# Nanobody substitutions against the flagellar protein FlgN

The target is the flagellar protein FlgN from a Deltaproteobacteria bacterium.

Target sequence: MQQLIGLLERKNLCFRSFNKLCQDFLDDIAKGEAGNLEVFQKRRKGLISVLEQLEFEVSNFLNGMVPDAEIPREVRTKVDLLLREKDSIVKSILDLDLQILAYIDRMKDETIQKLQSLQSGRRTVGAYRSPMDTVEAAEGTKILDHEA

Starting nanobody and first reference, numbered sequentially along the chain: QVQLVESGGGSVQAGGSLRLSCAASGSLSSFEVLGWFRQAPGKEREGVAALLIEFGVTYYADSVKGRFTVSLDNAKNTVYLQMNSLKPEDTALYYCAADKDFDGDAFSTDEYDYWGQGTQVTVSA

Every structure and outcome here is a computed prediction, not a laboratory measurement.

## Mutant 1

Q: The binder's CDR3 residue D99 has no stable target contact, while D103 rests against target K42. How would D99->G + D103->G change predicted engagement?

A: It strengthens predicted engagement, and this mutant becomes the reference. G99 makes no lasting contact, G103 only grazes target K42, K45 and G46, and binder T58 loses its backbone hydrogen bond to target Q53. Glycines may let the loop settle more comfortably, but neither substitution can be credited alone.

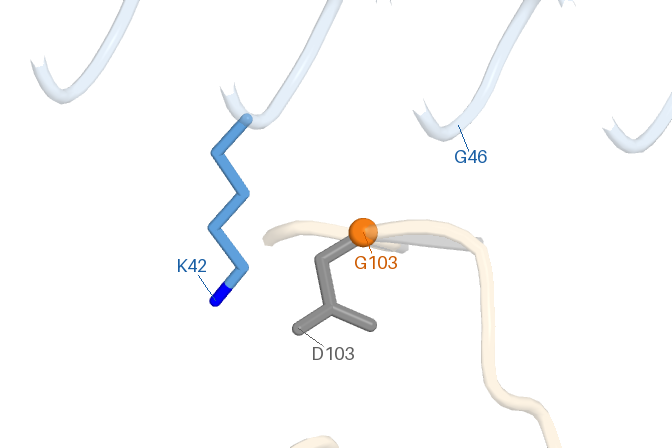
D103->G near target K42 and G46, with the old side chain in gray, the new in orange and target residues in blue. These views use one predicted model apiece and draw its polar contacts as dashes; only those that persist from model to model count as bonds in the text.

## Mutant 2

Q: Binder G103 lightly brushes target K42, K45 and G46. Might G103->Q be expected to bind more poorly?

A: Yes, much poorer binding is expected. Q103 lies against target K42, and binder E32 gains a salt bridge with target R43. Added contacts do not ensure improvement: this loop position may need glycine's small size or backbone freedom.

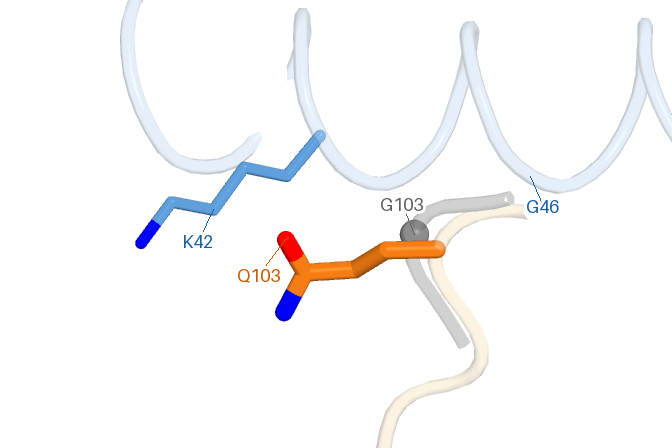
G103->Q near target K42 and G46.

## Mutant 3

Q: T109, in the binder's CDR3, has no consistent contact with FlgN. Would T109->E be preferred over the reference?

A: No, neither is predicted to bind better, so the reference stays. E109 also finds no partner, probably leaving its charge too distant to matter.

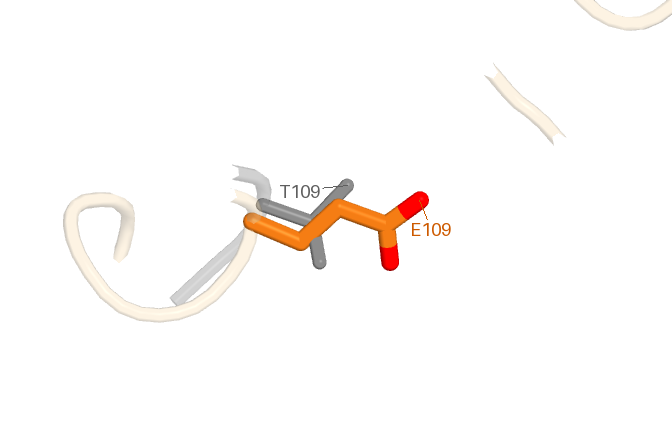
T109->E, with no target residue close enough to draw.

## Mutant 4

Q: Binder D101, in CDR3, forms a backbone hydrogen bond to target K42 and a salt bridge with target R43. What does D101->W do to predicted affinity?

A: It leaves predicted affinity about the same and is not kept. W101 covers target G46, L47 and V50, and its backbone hydrogen-bonds to R43. Binder E32 and E111 gain salt bridges to target R43 and K42, respectively. However, binder L52 leaves target V50, while binder Y59 loses a hydrogen bond to target S49 and its contact with Q53. Gains and losses seem to cancel.

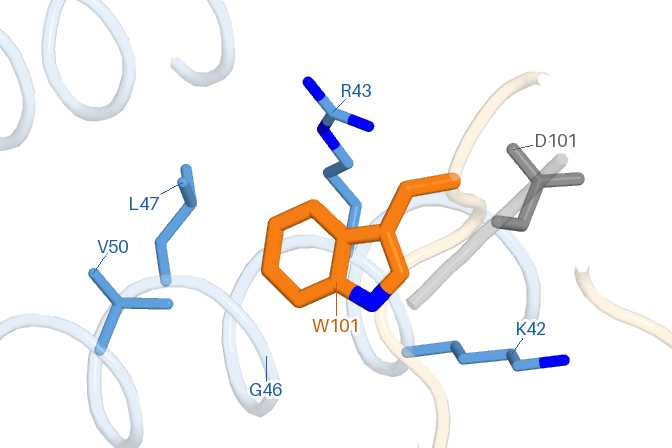
D101->W beside target K42, R43, G46, L47 and V50.

## Mutant 5

Q: Binder T109 still sits clear of the target. If T109->R were made, would predicted binding suffer?

A: No, it would hold steady in the model, and threonine stays. R109 makes no stable contact either. With both charges tolerated, this position appears to lie outside the interface.

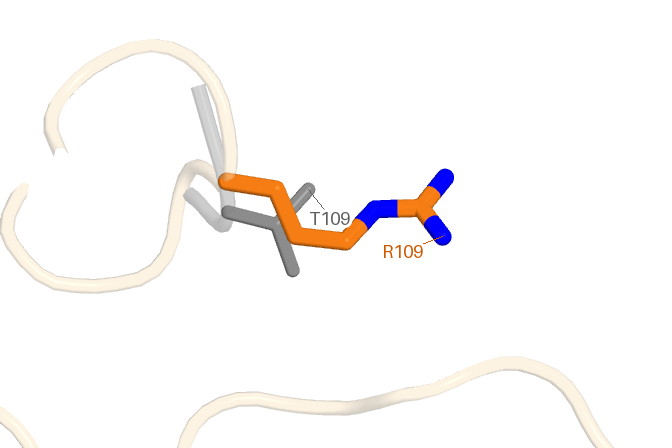
T109->R, with no target residue near enough to show.

## Mutant 6

Q: Y59, in the binder's CDR2, hydrogen-bonds to the side chain and backbone of target S49 and leans on Q53. How would Y59->F change predicted engagement?

A: Predicted engagement is essentially unchanged, and tyrosine is retained. F59 keeps the contact with target Q53 but lacks the hydroxyl for hydrogen bonding. Those bonds may be worth little more than the ones water would supply.

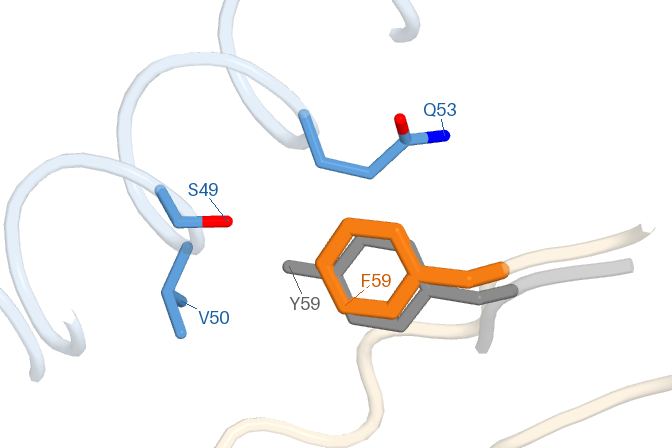
Y59->F beside target S49, V50 and Q53.

## Mutant 7

Q: Binder V57, in CDR2, nestles against target V50, Q53 and L54, while F102, in CDR3, covers target G46 and V50. Might V57->Y + F102->L be expected to bind more poorly?

A: Yes, far poorer binding is expected. The model cannot place this mutant reliably, so its contacts are unknown. Both substitutions reshape the hydrophobic cover around target V50, and either or both could be responsible.

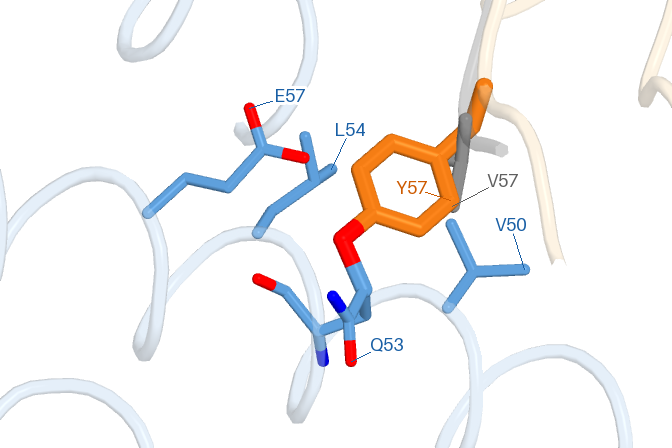
V57->Y with target V50, Q53, L54 and E57.

## Mutant 8

Q: The backbone of binder G56, in CDR2, hydrogen-bonds to target R10, and binder F102 lies over target G46 and V50. Would G56->W + F102->Q be preferred over the reference?

A: No, the reference is predicted to bind much better. W56 preserves the backbone bond, but Q102 only skims target G46 and V50, and binder D101 loses its salt bridge to target R43. Replacing an aromatic ring with a polar amide plausibly costs hydrophobic packing, though tryptophan could also strain CDR2.

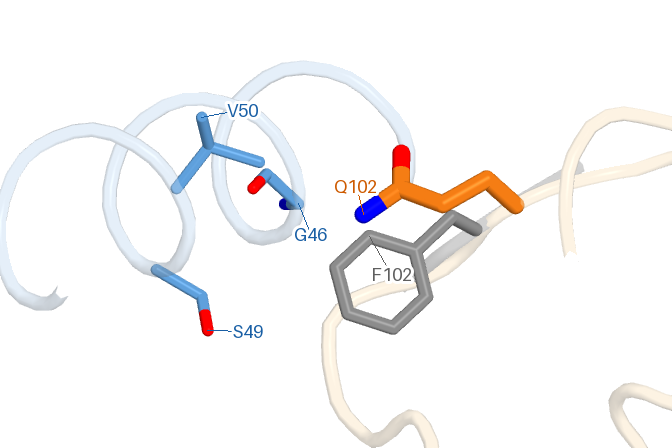
F102->Q near target G46, S49 and V50.

## Mutant 9

Q: Binder F55, in CDR2, sits among target L13, C14, S17, L47 and V50, while binder G103 grazes target K42, K45 and G46. What does F55->L + G103->I do to predicted affinity?

A: It lowers predicted affinity sharply, and no dependable binding arrangement emerges. Leucine may underfill the ring's largely hydrophobic site. Yet glutamine at binder position 103 was already very costly, so isoleucine there could explain the drop by itself.

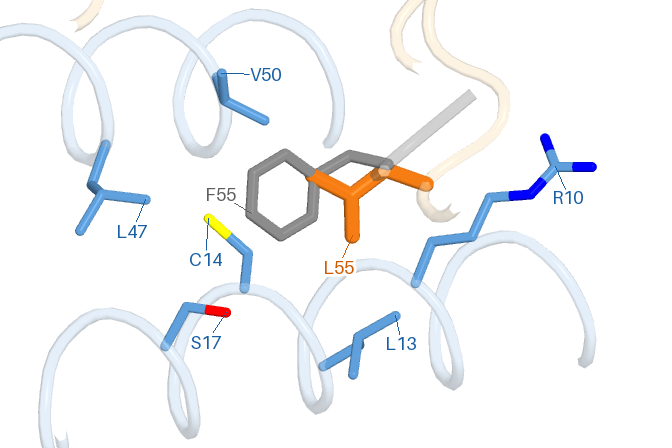
F55->L among target R10, L13, C14, S17, L47 and V50.

## Mutant 10

Q: I53, in the binder's CDR2, makes no lasting target contact. If I53->P were made, would predicted binding suffer?

A: No, predicted binding would actually improve, and this mutant becomes the reference. P53 also stays off the target, and neighboring L52 loosens against target V50, so contacts do not explain the gain. Proline restricts the backbone and may hold CDR2 in a suitable shape.

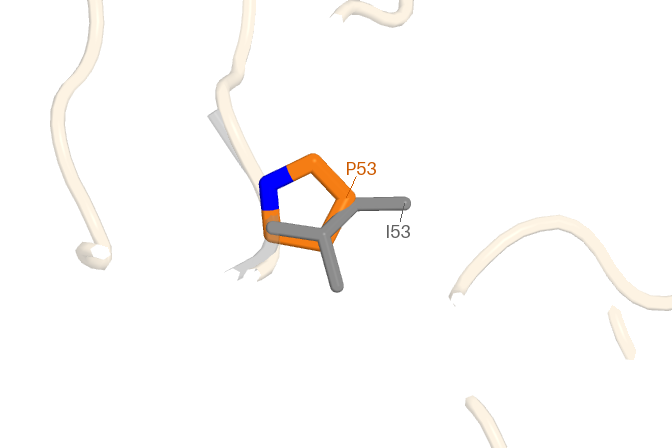
I53->P, with no target residue close enough to draw.

## Mutant 11

Q: Binder K100, in CDR3, has no regular partner on FlgN. How would K100->E change predicted engagement?

A: It leaves predicted engagement about level, so lysine stays. E100 remains unpaired too. Reversing a charge seems to matter little when the side chain does not reach the target.

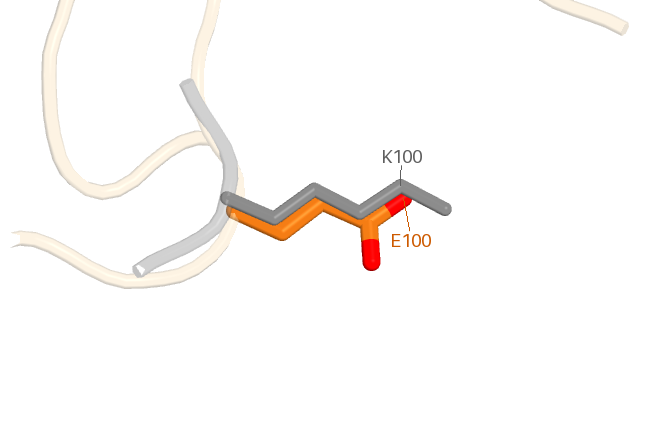
K100->E, with no target residue near enough to show.

## Mutant 12

Q: Binder E111, in CDR3, makes only glancing contact with target K42. Might E111->K be expected to bind more poorly?

A: Yes, much poorer binding is expected. K111 brings a positive charge close to target K42, and repulsion probably unsettles the interface. Binder D101 loses both its packing and its backbone hydrogen bond with K42, and binder F55 slips from target S17.

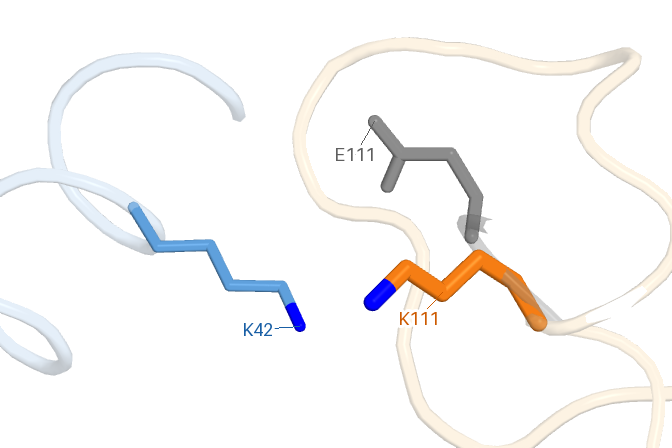
E111->K beside target K42.

## Mutant 13

Q: Binder G104, in CDR3, hydrogen-bonds through its backbone to target S49. Would G104->D be preferred over the reference?

A: No, the reference is predicted to bind far better. D104 lies along target K45 and forms a salt bridge with it, but the S49 bond disappears. Binder D101 also loses its hold on target K42, as does binder F55 on target S17. The added side chain probably displaces the loop, costing more than the salt bridge returns.

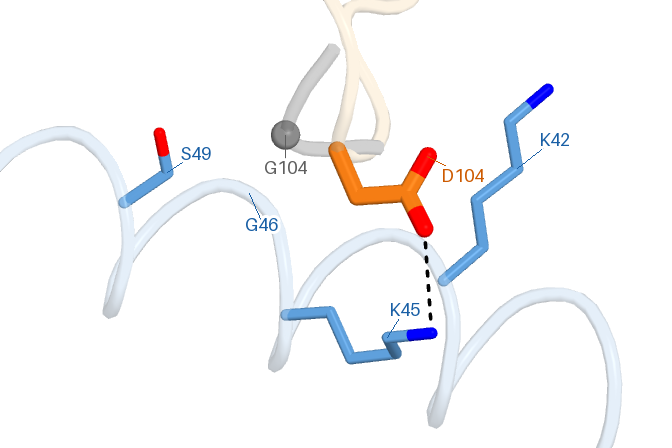
G104->D near target K42, K45, G46 and S49.

## Mutant 14

Q: The ring of binder F102 rests on target G46 and V50. What does F102->T do to predicted affinity?

A: It lowers predicted affinity greatly. T102 just brushes target K42 and G46 and misses V50. Binder Y59 loses a hydrogen bond to target S49, and binder D101 no longer packs against target K42. Having no side chain, target G46 likely leaves a flat patch suited to a ring, consistent with the poor results for mutants carrying L102 or Q102.

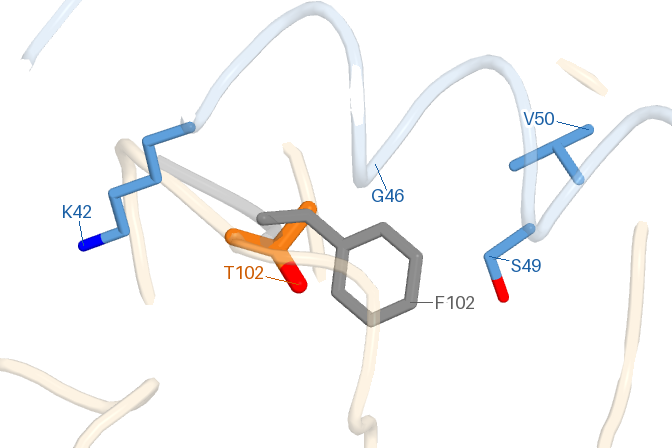
F102->T near target K42, G46, S49 and V50.

## Mutant 15

Q: Binder L52, in CDR2, now makes only faint contact with target V50. If L52->V were made, would predicted binding suffer?

A: No, the model expects it to improve, and this mutant becomes the reference. V52 fits against target V50. The shorter, branched side chain may suit the space beside P53 better while staying hydrophobic.

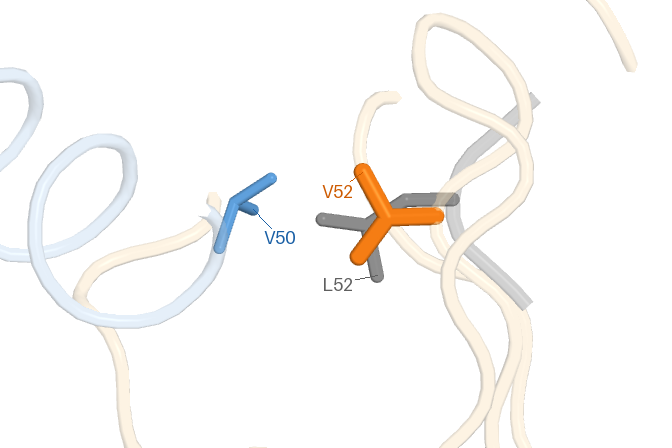
L52->V beside target V50.

## Mutant 16

Q: Binder V57 sits against target V50, Q53 and L54. How would V57->Y alone change predicted engagement?

A: It weakens predicted engagement, so valine stays. Y57 hydrogen-bonds to target Q53 and E57 and contacts Q53 and L54. Binder D101 and E111 gain salt bridges to target R43 and K42, respectively, while binder E54 loses its bridge to R43. Binder residues 52, 55 and 57 all lose their packing against target V50, suggesting that the bulky ring pries open a hydrophobic cluster worth more than the new polar bonds.

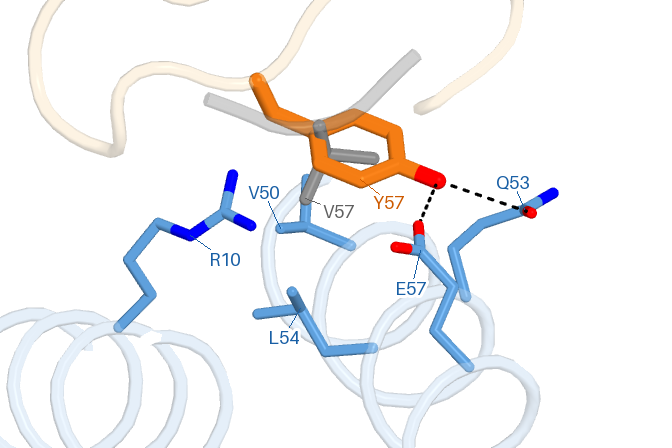
V57->Y near target R10, V50, Q53, L54 and E57.

## The best design and what FlgN favors

The best design is mutant 15, carrying L52->V + I53->P + D99->G + D103->G. Its interface is modelled with confidence, and it is predicted to bind far better than the starting nanobody.

Final sequence: QVQLVESGGGSVQAGGSLRLSCAASGSLSSFEVLGWFRQAPGKEREGVAALVPEFGVTYYADSVKGRFTVSLDNAKNTVYLQMNSLKPEDTALYYCAAGKDFGGDAFSTDEYDYWGQGTQVTVSA

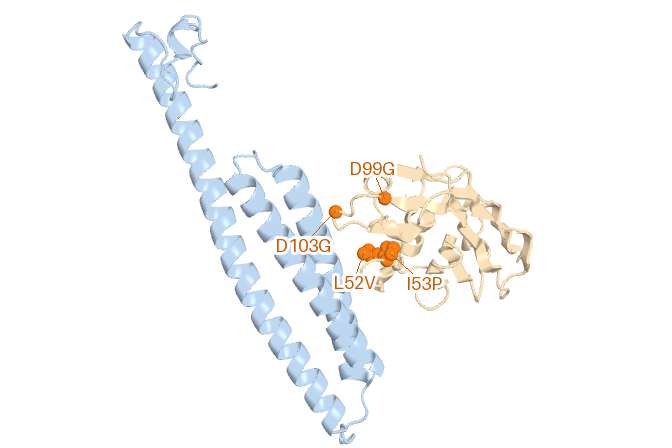
The final complex, with the target in pale blue, the binder in pale orange and side chains that differ from the start as orange spheres.

The predictions favor close hydrophobic packing around V50 on the target's helical surface. Compact valines suit binder positions 52 and 57, and phenylalanine suits position 102, over target G46. Binder F55 fills the site by target L13, C14 and L47, though it was never changed alone. At binder position 59, either tyrosine or phenylalanine serves.

Loop shape appears to matter too: the predictions favor proline at binder position 53 and glycine at 103 and 104. Backbone hydrogen bonds join binder G56, D101 and G104 to target R10, K42 and S49, respectively. Acidic residues complement the target's basic patch, with binder E32 and E54 pairing with R43, whereas charge at binder positions 100 and 109 makes little difference.

The predictions argue against a positive charge at binder position 111 near target K42, side chains at 103 or 104, a smaller or polar residue at 102, and extra polar bonds gained at the expense of packing around target V50.